The starting design is a nanobody set against an FHIPEP family protein from Escherichia coli, with all three CDR loops touching the target.

Target sequence, possibly a single domain of the protein: MKYPDLLKEILRYITVQRISEVIQRLILERISVRNMRLVMEALALWSPREKDIITLVEHVRGALGRYICHKFSYSGEIKAIVISPEIEDRIRDGVRPTAGGTFLNLDASEAEMILDNFKLALSGINIPIKDIILLGSVDIRRFIKKLIESSYRDLEVLSYGELTENVPVNILKTI

Starting nanobody: EVQLVESGGGVVQPGGSLRLSCVASRISSRIKTVAWYRQTPGNQRDWLATIFTDGSTIYADSVKGRFTVSRDNAKNTVYLQMNSLRPEDTALYYCRDEGYLYWGQGTLVTVSS

Here is the predicted structure of the unmutated complex.
């Protein structure tokens, strides 16, 4: 589909304002939008079926997986700490919908227990934090990042949607 | 809309083997990281195994050594090879593409003598 036709199709399902919000959120997480064609193709695919802007951004990130995998690989591979289904479910149970979207609302004690699991896993790894990523589900990636960012600003969080077949995944640990 | 379709379920005796397949019903999208789950009536779905985009794998302790997950990216398909089946493996088996959060409809595996 040519670029003008692609924009026309997207605007049937999403406003210019909402497209701008997607781009702003990508830039806030330092994700380049140089390949605007991929961003627009992802918006055309997902806008008819996804009304939540935050979730739409996650799917657009998935379309940028080649760039994201390159950006966050070290020595030719993604060095990952995988978040277990059990921990993901605990985080997922704390996600609350609001009129403005969804947010994470965990008890302080629950949040501390989850953060302690991250701290323990990281203490056993002799790789700089900037060279490691946490890997989790598409629906909770941003909440994991929010949970850890005060303690581990340099620890990036990717979702399974951002992995590509061309970049090896080195699973360091599961938490 | 993309859907995953499981197949290969059936009735098998204890100690037997089955191979399940998980394929995208629409070919326009490549499957990403795929996980297998199973569910018995009245219970939550149990995670069994995950295969990443590069073919690396992780397994639940309950199935490690008996189940093997593999993928054929050219066919947009993931497989679950189940060996040494036990009556407690009787369940609906689902695949889920963890990159798009798409579920399949499930395929029934019954292990009984």
């Amino acid at each position: 589909m040519k670029y003008p036709d692609l924009l026309k199709e997207i605007l049937r399902y999403i406003t210019v304002q909402r497209i701008s919000e997607v781009i702003q959120r990508l830039i806030l997480e330092r994700i380049s939008v140089r390949n605007m064609r991929l961003v627009m193709e992802a918006l055309a695919l997902w806008s008819p079926r996804e009304k939540d802007i935050i979730t739409l951004v996650e799917h657009v990130r998935g379309a940028l997986g080649r760039y994201i995998c390159h950006k966050f690989s070290y020595s030719g591979e993604i060095k990952a700490i995988v978040i277990s289904p059990e921990i993901e479910d605990r985080i997922r149970d704390g996600v609350r919908p609001t009129a403005g979207g969804t947010f994470l609302n965990l008890d302080a004690s629950e949040a501390e227990m989850i953060l302690d699991n991250f701290k323990l896993a990281l203490s056993g790894i002799n790789i700089p934090i900037k060279d490691i990523i946490l890997l989790g589900s598409v629906d909770i990636r941003r909440f994991i990042k929010k949970l850890i960012e005060s303690s581990y600003r340099d620890l990036e969080v990717l979702s399974y949607g951002e992995l590509t077949e061309n970049v090896p995944v080195n699973i360091l640990k599961t938490i | 809309e993309v859907q995953l379709v499981e197949s290969g379920g059936g009735v098998v005796q204890p100690g037997g083997s089955l191979r399940l397949s998980c394929v995208a019903s629409r070919i326009s999208s490549r499957i990403k990281t795929v996980a297998w789950y199973r569910q018995t009536p009245g219970n939550q779905r149990d995670w069994l195994a995950t295969i990443f985009t590069d073919g690396s794998t992780i397994y639940a302790d309950s199935v490690k050594g008996r189940f093997t997950v593999s993928r054929d990216n050219a066919k947009n398909t993931v497989y679950l090879q189940m060996n040494s089946l036990r009556p407690e493996d009787t369940a609906l088996y689902y695949c889920r593409d963890e990159g798009y959060l798409y579920w399949g409809q499930g395929t029934l595996v019954t292990v009984s003598s």

Every structure and binding outcome described here is predicted by computation, and none is measured. Residues are numbered sequentially along each chain, without an antibody numbering scheme.

The target's Y160 is surrounded by the binder's T33 in CDR1, F52 in CDR2 and E98 in CDR3. F52 also covers the target's hydrophobic V82, L135 and I171, while binder T53 and D54 follow the target segment from L163 to V169. Binder K32 hydrogen-bonds to the backbone of target G62 and G161. In CDR3, Y100 and Y102 lean on target W46, and L101 lies against target V138 and D139. This design is the current lead at the outset, and each new design is made from the current lead and compared with it.

What follows from changing E to F at position 98 and G to H at position 99?

This pair is expected to reduce affinity sharply. In the current lead, E98 rests on target Y160, and G99 only grazes target V138, Y160 and G161. The new design has no reliable pose, so crowding by the added CDR3 rings is only a possible explanation.

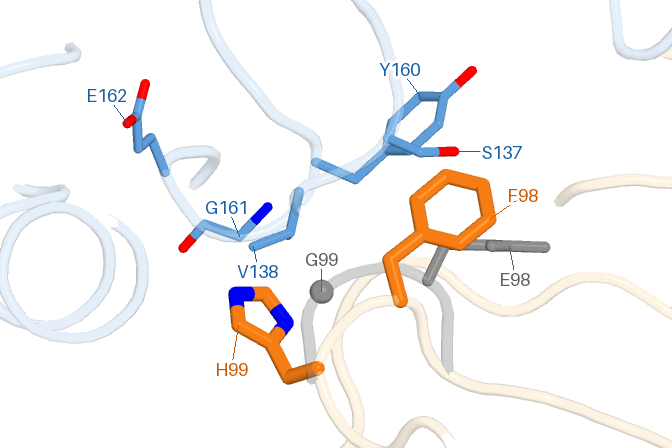
E to F at position 98 and G to H at position 99 are laid onto the earlier pose, with old side chains gray, new ones orange, and target residues including V138, Y160 and G161 blue. These views use one predicted model apiece and draw its polar contacts as dashes; the description keeps to bonds found in a majority of the models.

How does the binder fare with E to V at position 98 and Y to W at position 102?

The mutations are expected to reduce affinity greatly. Valine shortens the side chain that meets target Y160, and tryptophan replaces a tyrosine that touches target W46 and hydrogen-bonds to target R49. The complex cannot be modelled with confidence, and neither mutation can be singled out.

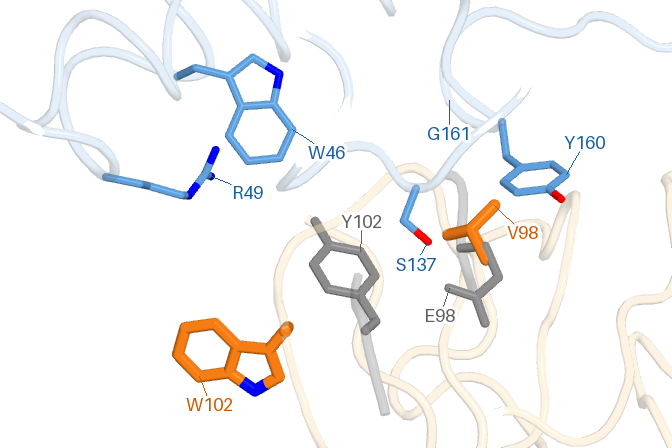
E to V at position 98 and Y to W at position 102, near target W46, R49 and Y160.

What about T to N at position 53, together with L to Y at position 101?

This design is expected to reduce affinity. N53 stays on the same target loop, but its backbone hydrogen bond goes to L163 where threonine's goes to T164. Y101 gives up target V138, keeps target D139 and hydrogen-bonds to target R92. The new polar contact may not repay the lost hydrophobic one.

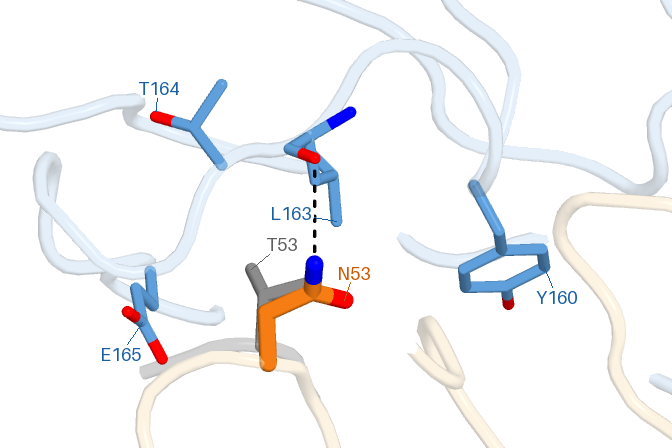
T to N at position 53, beside target L163, T164 and E165.

What happens with D to A at position 54 and L to I at position 101?

Together they are expected to reduce affinity. D54 sits against target P168 and V169 and hydrogen-bonds to the V169 backbone, whereas alanine only brushes the loop. I101 keeps target V138 but loses D139. Binder S56 picks up a bond to the V169 backbone and F52 reaches target L163, yet T53 loses its hold on target L163 and T164, suggesting a looser CDR2 overall.

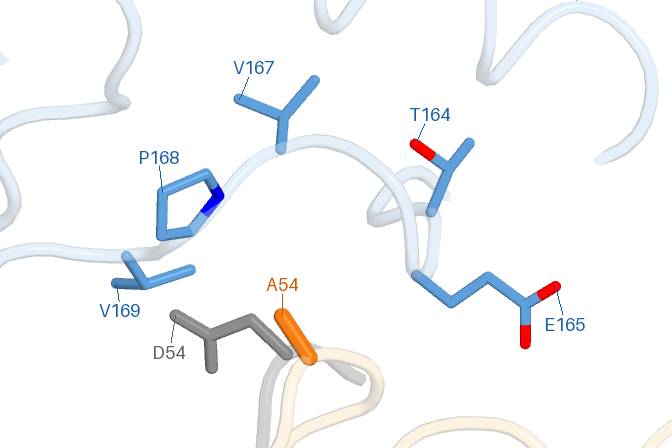
D to A at position 54, with target E165, P168 and V169.

What is the effect of D to F at position 54 and G to F at position 99?

They are expected to reduce affinity by a wide margin. Phenylalanine has none of the polar character of D54, which lies by the target's V169 backbone, and at position 99 it adds a ring close to target Y160. Either site may lack room, though no dependable pose emerges to show it.

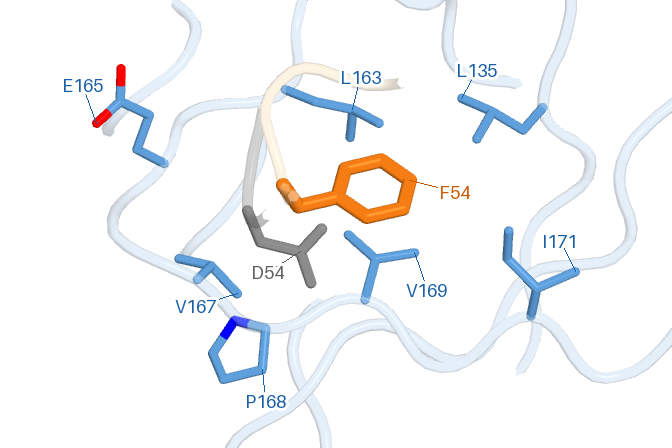
D to F at position 54, among target V167, P168 and V169.

Where do T to L at position 53 and E to F at position 98 leave the design?

They are expected to reduce affinity severely. Polar residues facing the target's L163 to E165 loop and Y160 become larger and hydrophobic, and the binder can no longer be placed reliably. Extra hydrophobic surface is apparently not enough at these sites.

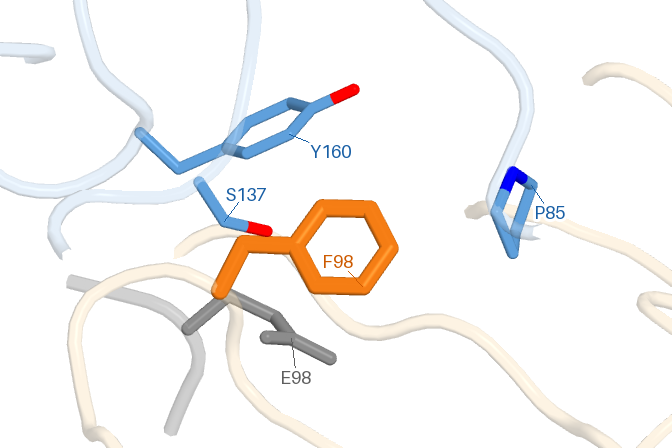
E to F at position 98, near target P85, S137 and Y160.

How do F to Y at position 52 and D to E at position 54 compare with the current lead?

Although conservative, these mutations are expected to reduce affinity greatly. Tyrosine brings a hydroxyl toward the target's V82, L135 and I171, where burying it could be costly. Glutamate's extra length might upset the hydrogen bond to target V169. Both ideas are inferences, since the new pose is uncertain.

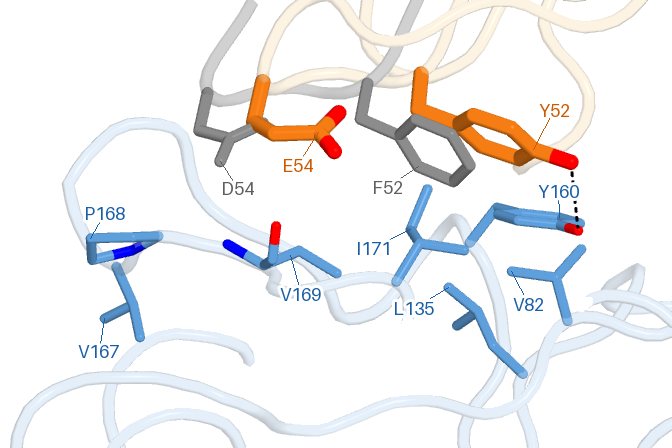
F to Y at position 52 and D to E at position 54, with target V82, L135, Y160, V169 and I171.

What comes of F to Q at position 52 and Y to N at position 102?

The combination is expected to reduce affinity steeply. Amides replace the rings that meet the target's hydrophobic patch and its W46, and no trustworthy pose results. Glutamine is plausibly a poor partner for the nonpolar side chains of target V82, L135 and I171.

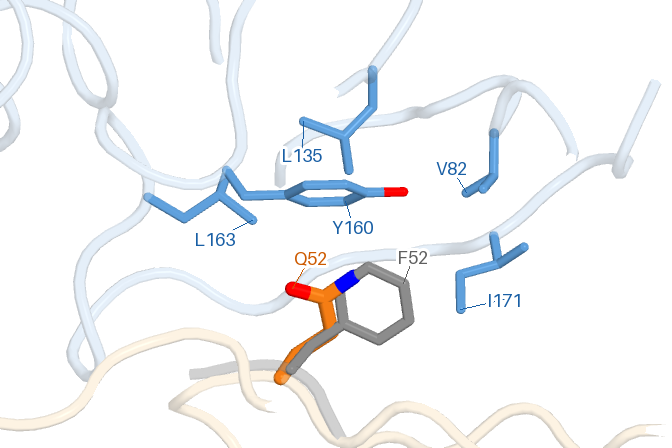
F to Q at position 52, laid onto the earlier pose beside target V82, L135, Y160 and I171.

What if the mutations are K to T at position 32 and D to L at position 54?

They are expected to reduce affinity markedly. K32 hydrogen-bonds to the target backbone at G62 and G161, as D54 does at V169. Threonine probably lacks lysine's reach, and a leucine side chain cannot hydrogen-bond, but the modelled complex is too uncertain to confirm either loss.

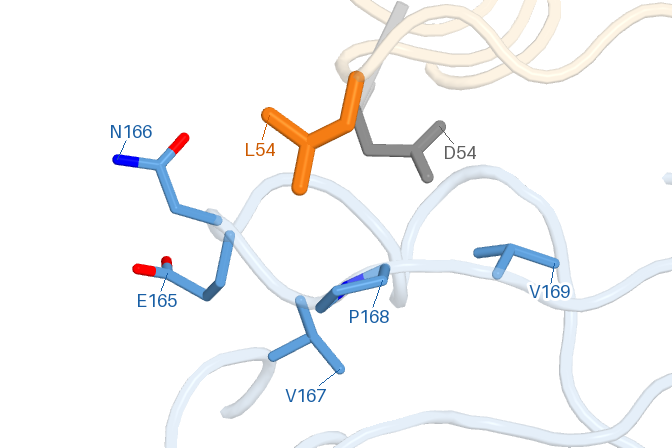
D to L at position 54, along target residues E165 to V169.

How does the design respond to T to S at position 33 and F to L at position 52?

This pair is expected to enhance affinity greatly, and the design becomes the current lead. S33 stays against target Y160. L52 also keeps Y160, while trading target V82, L135 and I171 for L163 and V169. Binder I58 now covers target V82 and S56 hydrogen-bonds to the target's V169 backbone, although L101 leaves target D139. Smaller side chains may let CDR2 settle more closely while position 52 stays hydrophobic. The credit belongs to the pair, and both mutations carry forward.

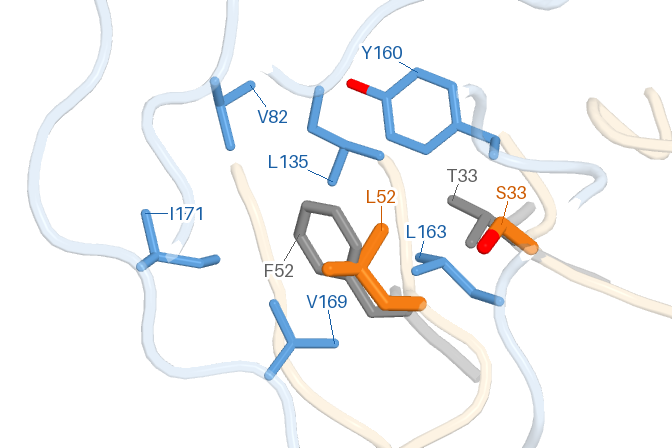
F to L at position 52 and T to S at position 33, with target L135, Y160, L163 and V169.

What follows from S to L at position 33 and D to Y at position 54?

These mutations are expected to reduce affinity sharply. Both add bulk, one beside target Y160 and the other beside target P168 and V169. That may keep the loops from seating, though there is no reliable pose to inspect.

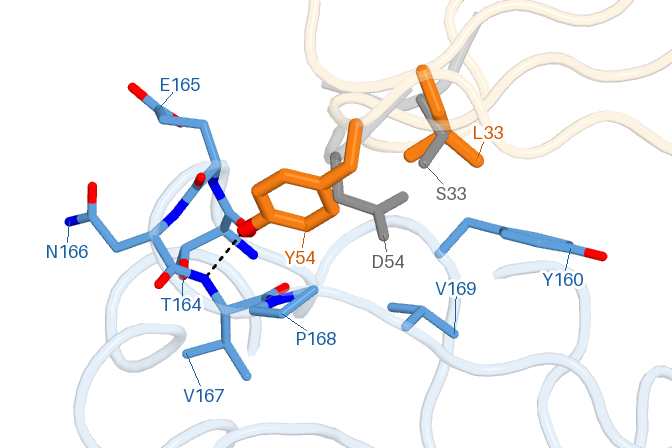
D to Y at position 54 and S to L at position 33, near target Y160, P168 and V169.

What about K to L at position 32 with Y to I at position 100?

The design is expected to reduce affinity. L32 only skims target G161 and loses lysine's hydrogen bonds to the G62 and G161 backbone. I100 still meets target W46, and binder L101 regains target D139. The missing amino group is the likelier cause, although the mutations are not tested separately.

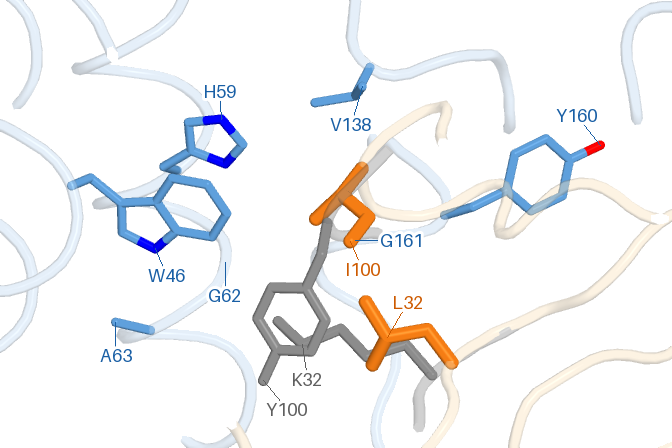
K to L at position 32 and Y to I at position 100, with target W46, G62 and G161.

What is the result of D to A at position 54 and Y to F at position 102?

They are expected to enhance affinity, and both join the current lead. A54 lies against target E165 in place of P168 and V169. F102 has no lasting contact, giving up tyrosine's hold on target W46 and R49. Meanwhile binder L52 gains target L135 and S56 gains target I171, so closer CDR2 packing may outweigh the losses.

The same alanine appears earlier in a design that fares worse. Both its partner mutation and the residues at positions 33 and 52 differ here, so its value may depend on context.

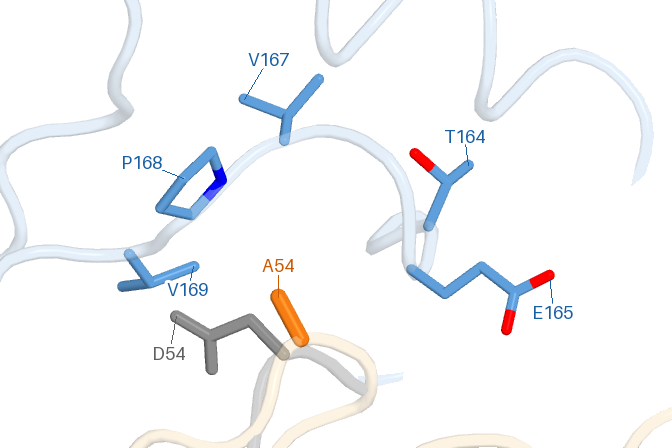
D to A at position 54, beside target T164, E165, P168 and V169.

How do T to P at position 53 and F to W at position 102 work out?

The pair is expected to enhance affinity, making this design the current lead. P53 loses threonine's hydrogen bond to the target's T164 backbone but fits against L163, T164 and E165. Binder S33 gains a hydrogen bond to the backbone of target Y160, while W102 only grazes target R49. Proline may stiffen CDR2 in a shape that suits the loop, though a contribution from tryptophan cannot be excluded.

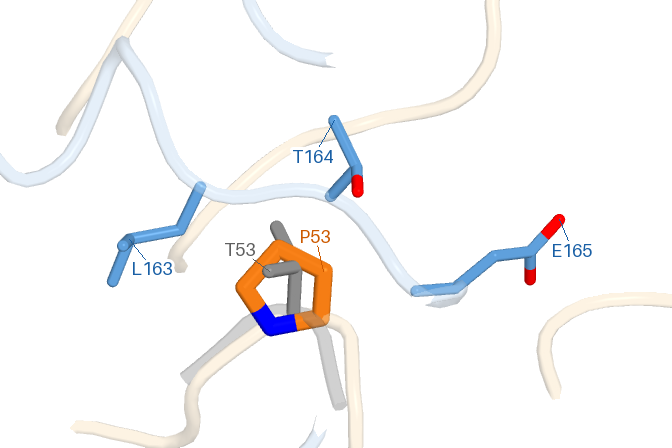
T to P at position 53, with target L163, T164 and E165.

What happens with P to Y at position 53 and A to W at position 54?

This design is expected to reduce affinity greatly. Of proline's target contacts, Y53 keeps only E165. W54 extends from target E165 to V167 and P168 and hydrogen-bonds to the V167 backbone. Binder L52 and L101 also gain contacts, but K32 loses its hold on target G62 and G161. The large rings may shift the binder, buying local contact at the expense of CDR1.

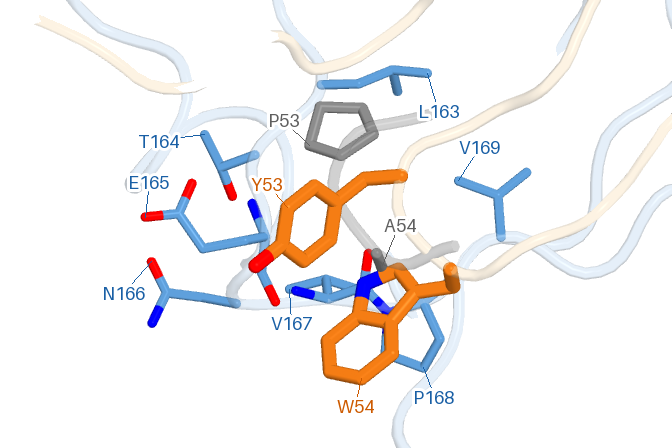
A to W at position 54 and P to Y at position 53, along target residues L163 to V169.

How does the binder fare with I to R at position 58 and E to Y at position 98?

The mutations are expected to reduce affinity substantially. R58 still touches target V82 and I171, and Y98 still touches target Y160, so the contacts do not explain this large drop. One possibility is the cost of placing a charge on a hydrophobic patch.

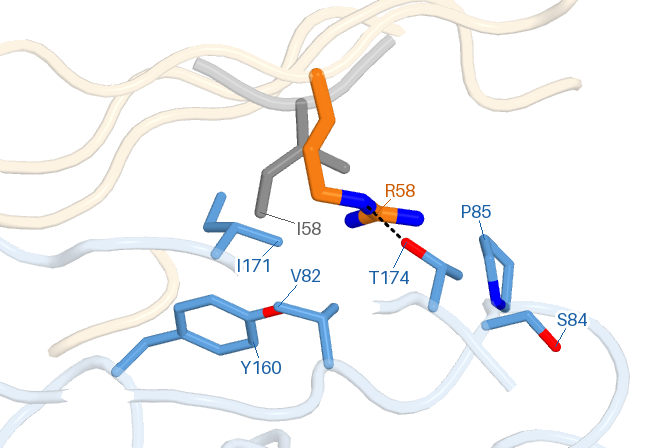
I to R at position 58, near target V82, P85 and I171.

What comes of L to I at position 52 and E to R at position 98?

They are expected to reduce affinity. I52 keeps target Y160, L163 and V169 but loses L135, perhaps because it branches closer to the backbone. R98 stays on target Y160 and adds a salt bridge to target E88 and a hydrogen bond to target S137. Such bonds compete with water, which may be why they do not bring a net gain.

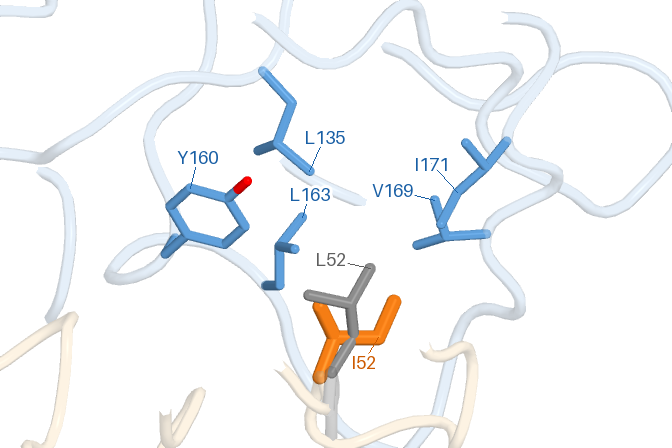
L to I at position 52, among target L135, Y160, L163 and V169.

What is the effect of P to K at position 53 and A to Y at position 54?

The pair is expected to reduce affinity sharply. K53 keeps proline's contacts with target T164 and E165 but loses L163. Y54 spreads from target E165 across N166, V167 and P168, and binder L52 gains target I171, yet binder S33 loses its hydrogen bond to the target's Y160 backbone. Larger side chains at these two positions again come with a lost CDR1 bond, suggesting that they nudge the binder out of its close fit.

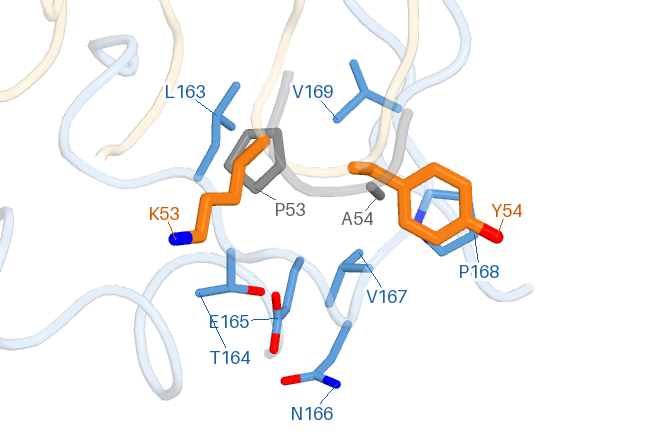
A to Y at position 54 and P to K at position 53, along target residues L163 to V169.

The best design overall carries T to S at position 33, F to L at position 52, T to P at position 53, D to A at position 54 and Y to W at position 102. Its interface is modelled with confidence, and together these mutations are expected to enhance affinity greatly over the start.

Its sequence: EVQLVESGGGVVQPGGSLRLSCVASRISSRIKSVAWYRQTPGNQRDWLATILPAGSTIYADSVKGRFTVSRDNAKNTVYLQMNSLRPEDTALYYCRDEGYLWWGQGTLVTVSS

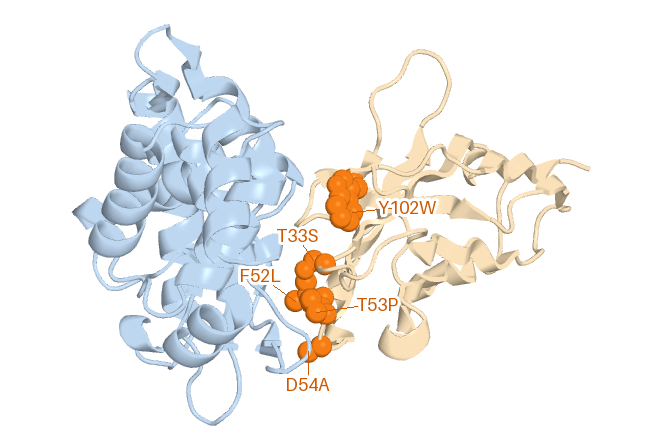
The whole final complex, with the target pale blue, the binder pale orange and side chains that differ from the start as orange spheres.

For this target, the predictions favor a binder that surrounds Y160 and covers the neighboring hydrophobic surface with modestly sized side chains. Binder S33, T50, L52 and E98 all meet target Y160. Leucine at position 52 also reaches target L135, L163 and V169, while isoleucine at position 58 covers target V82 and I171. Along the target's L163 to E165 loop, compact proline and alanine are favored at positions 53 and 54.

The favored hydrogen bonds go mostly to the target's backbone: from a long lysine at position 32 to G62 and G161, and from small serines at positions 33 and 56 to Y160 and V169, respectively. Binder W47, N73 and Y100 retain their contacts with target P85, E165 and W46, whereas close contact from position 102 appears dispensable.

The predictions disfavor bulk at positions 33, 54 and 99, long or aromatic side chains at 53, polar or charged ones at 52 and 58, and replacing binder K32 or E98. Because every mutation is tested alongside another, these preferences are inferred from pairs. Taken together, they favor a close fit that preserves the CDR1 hydrogen bonds over extra contact from larger side chains.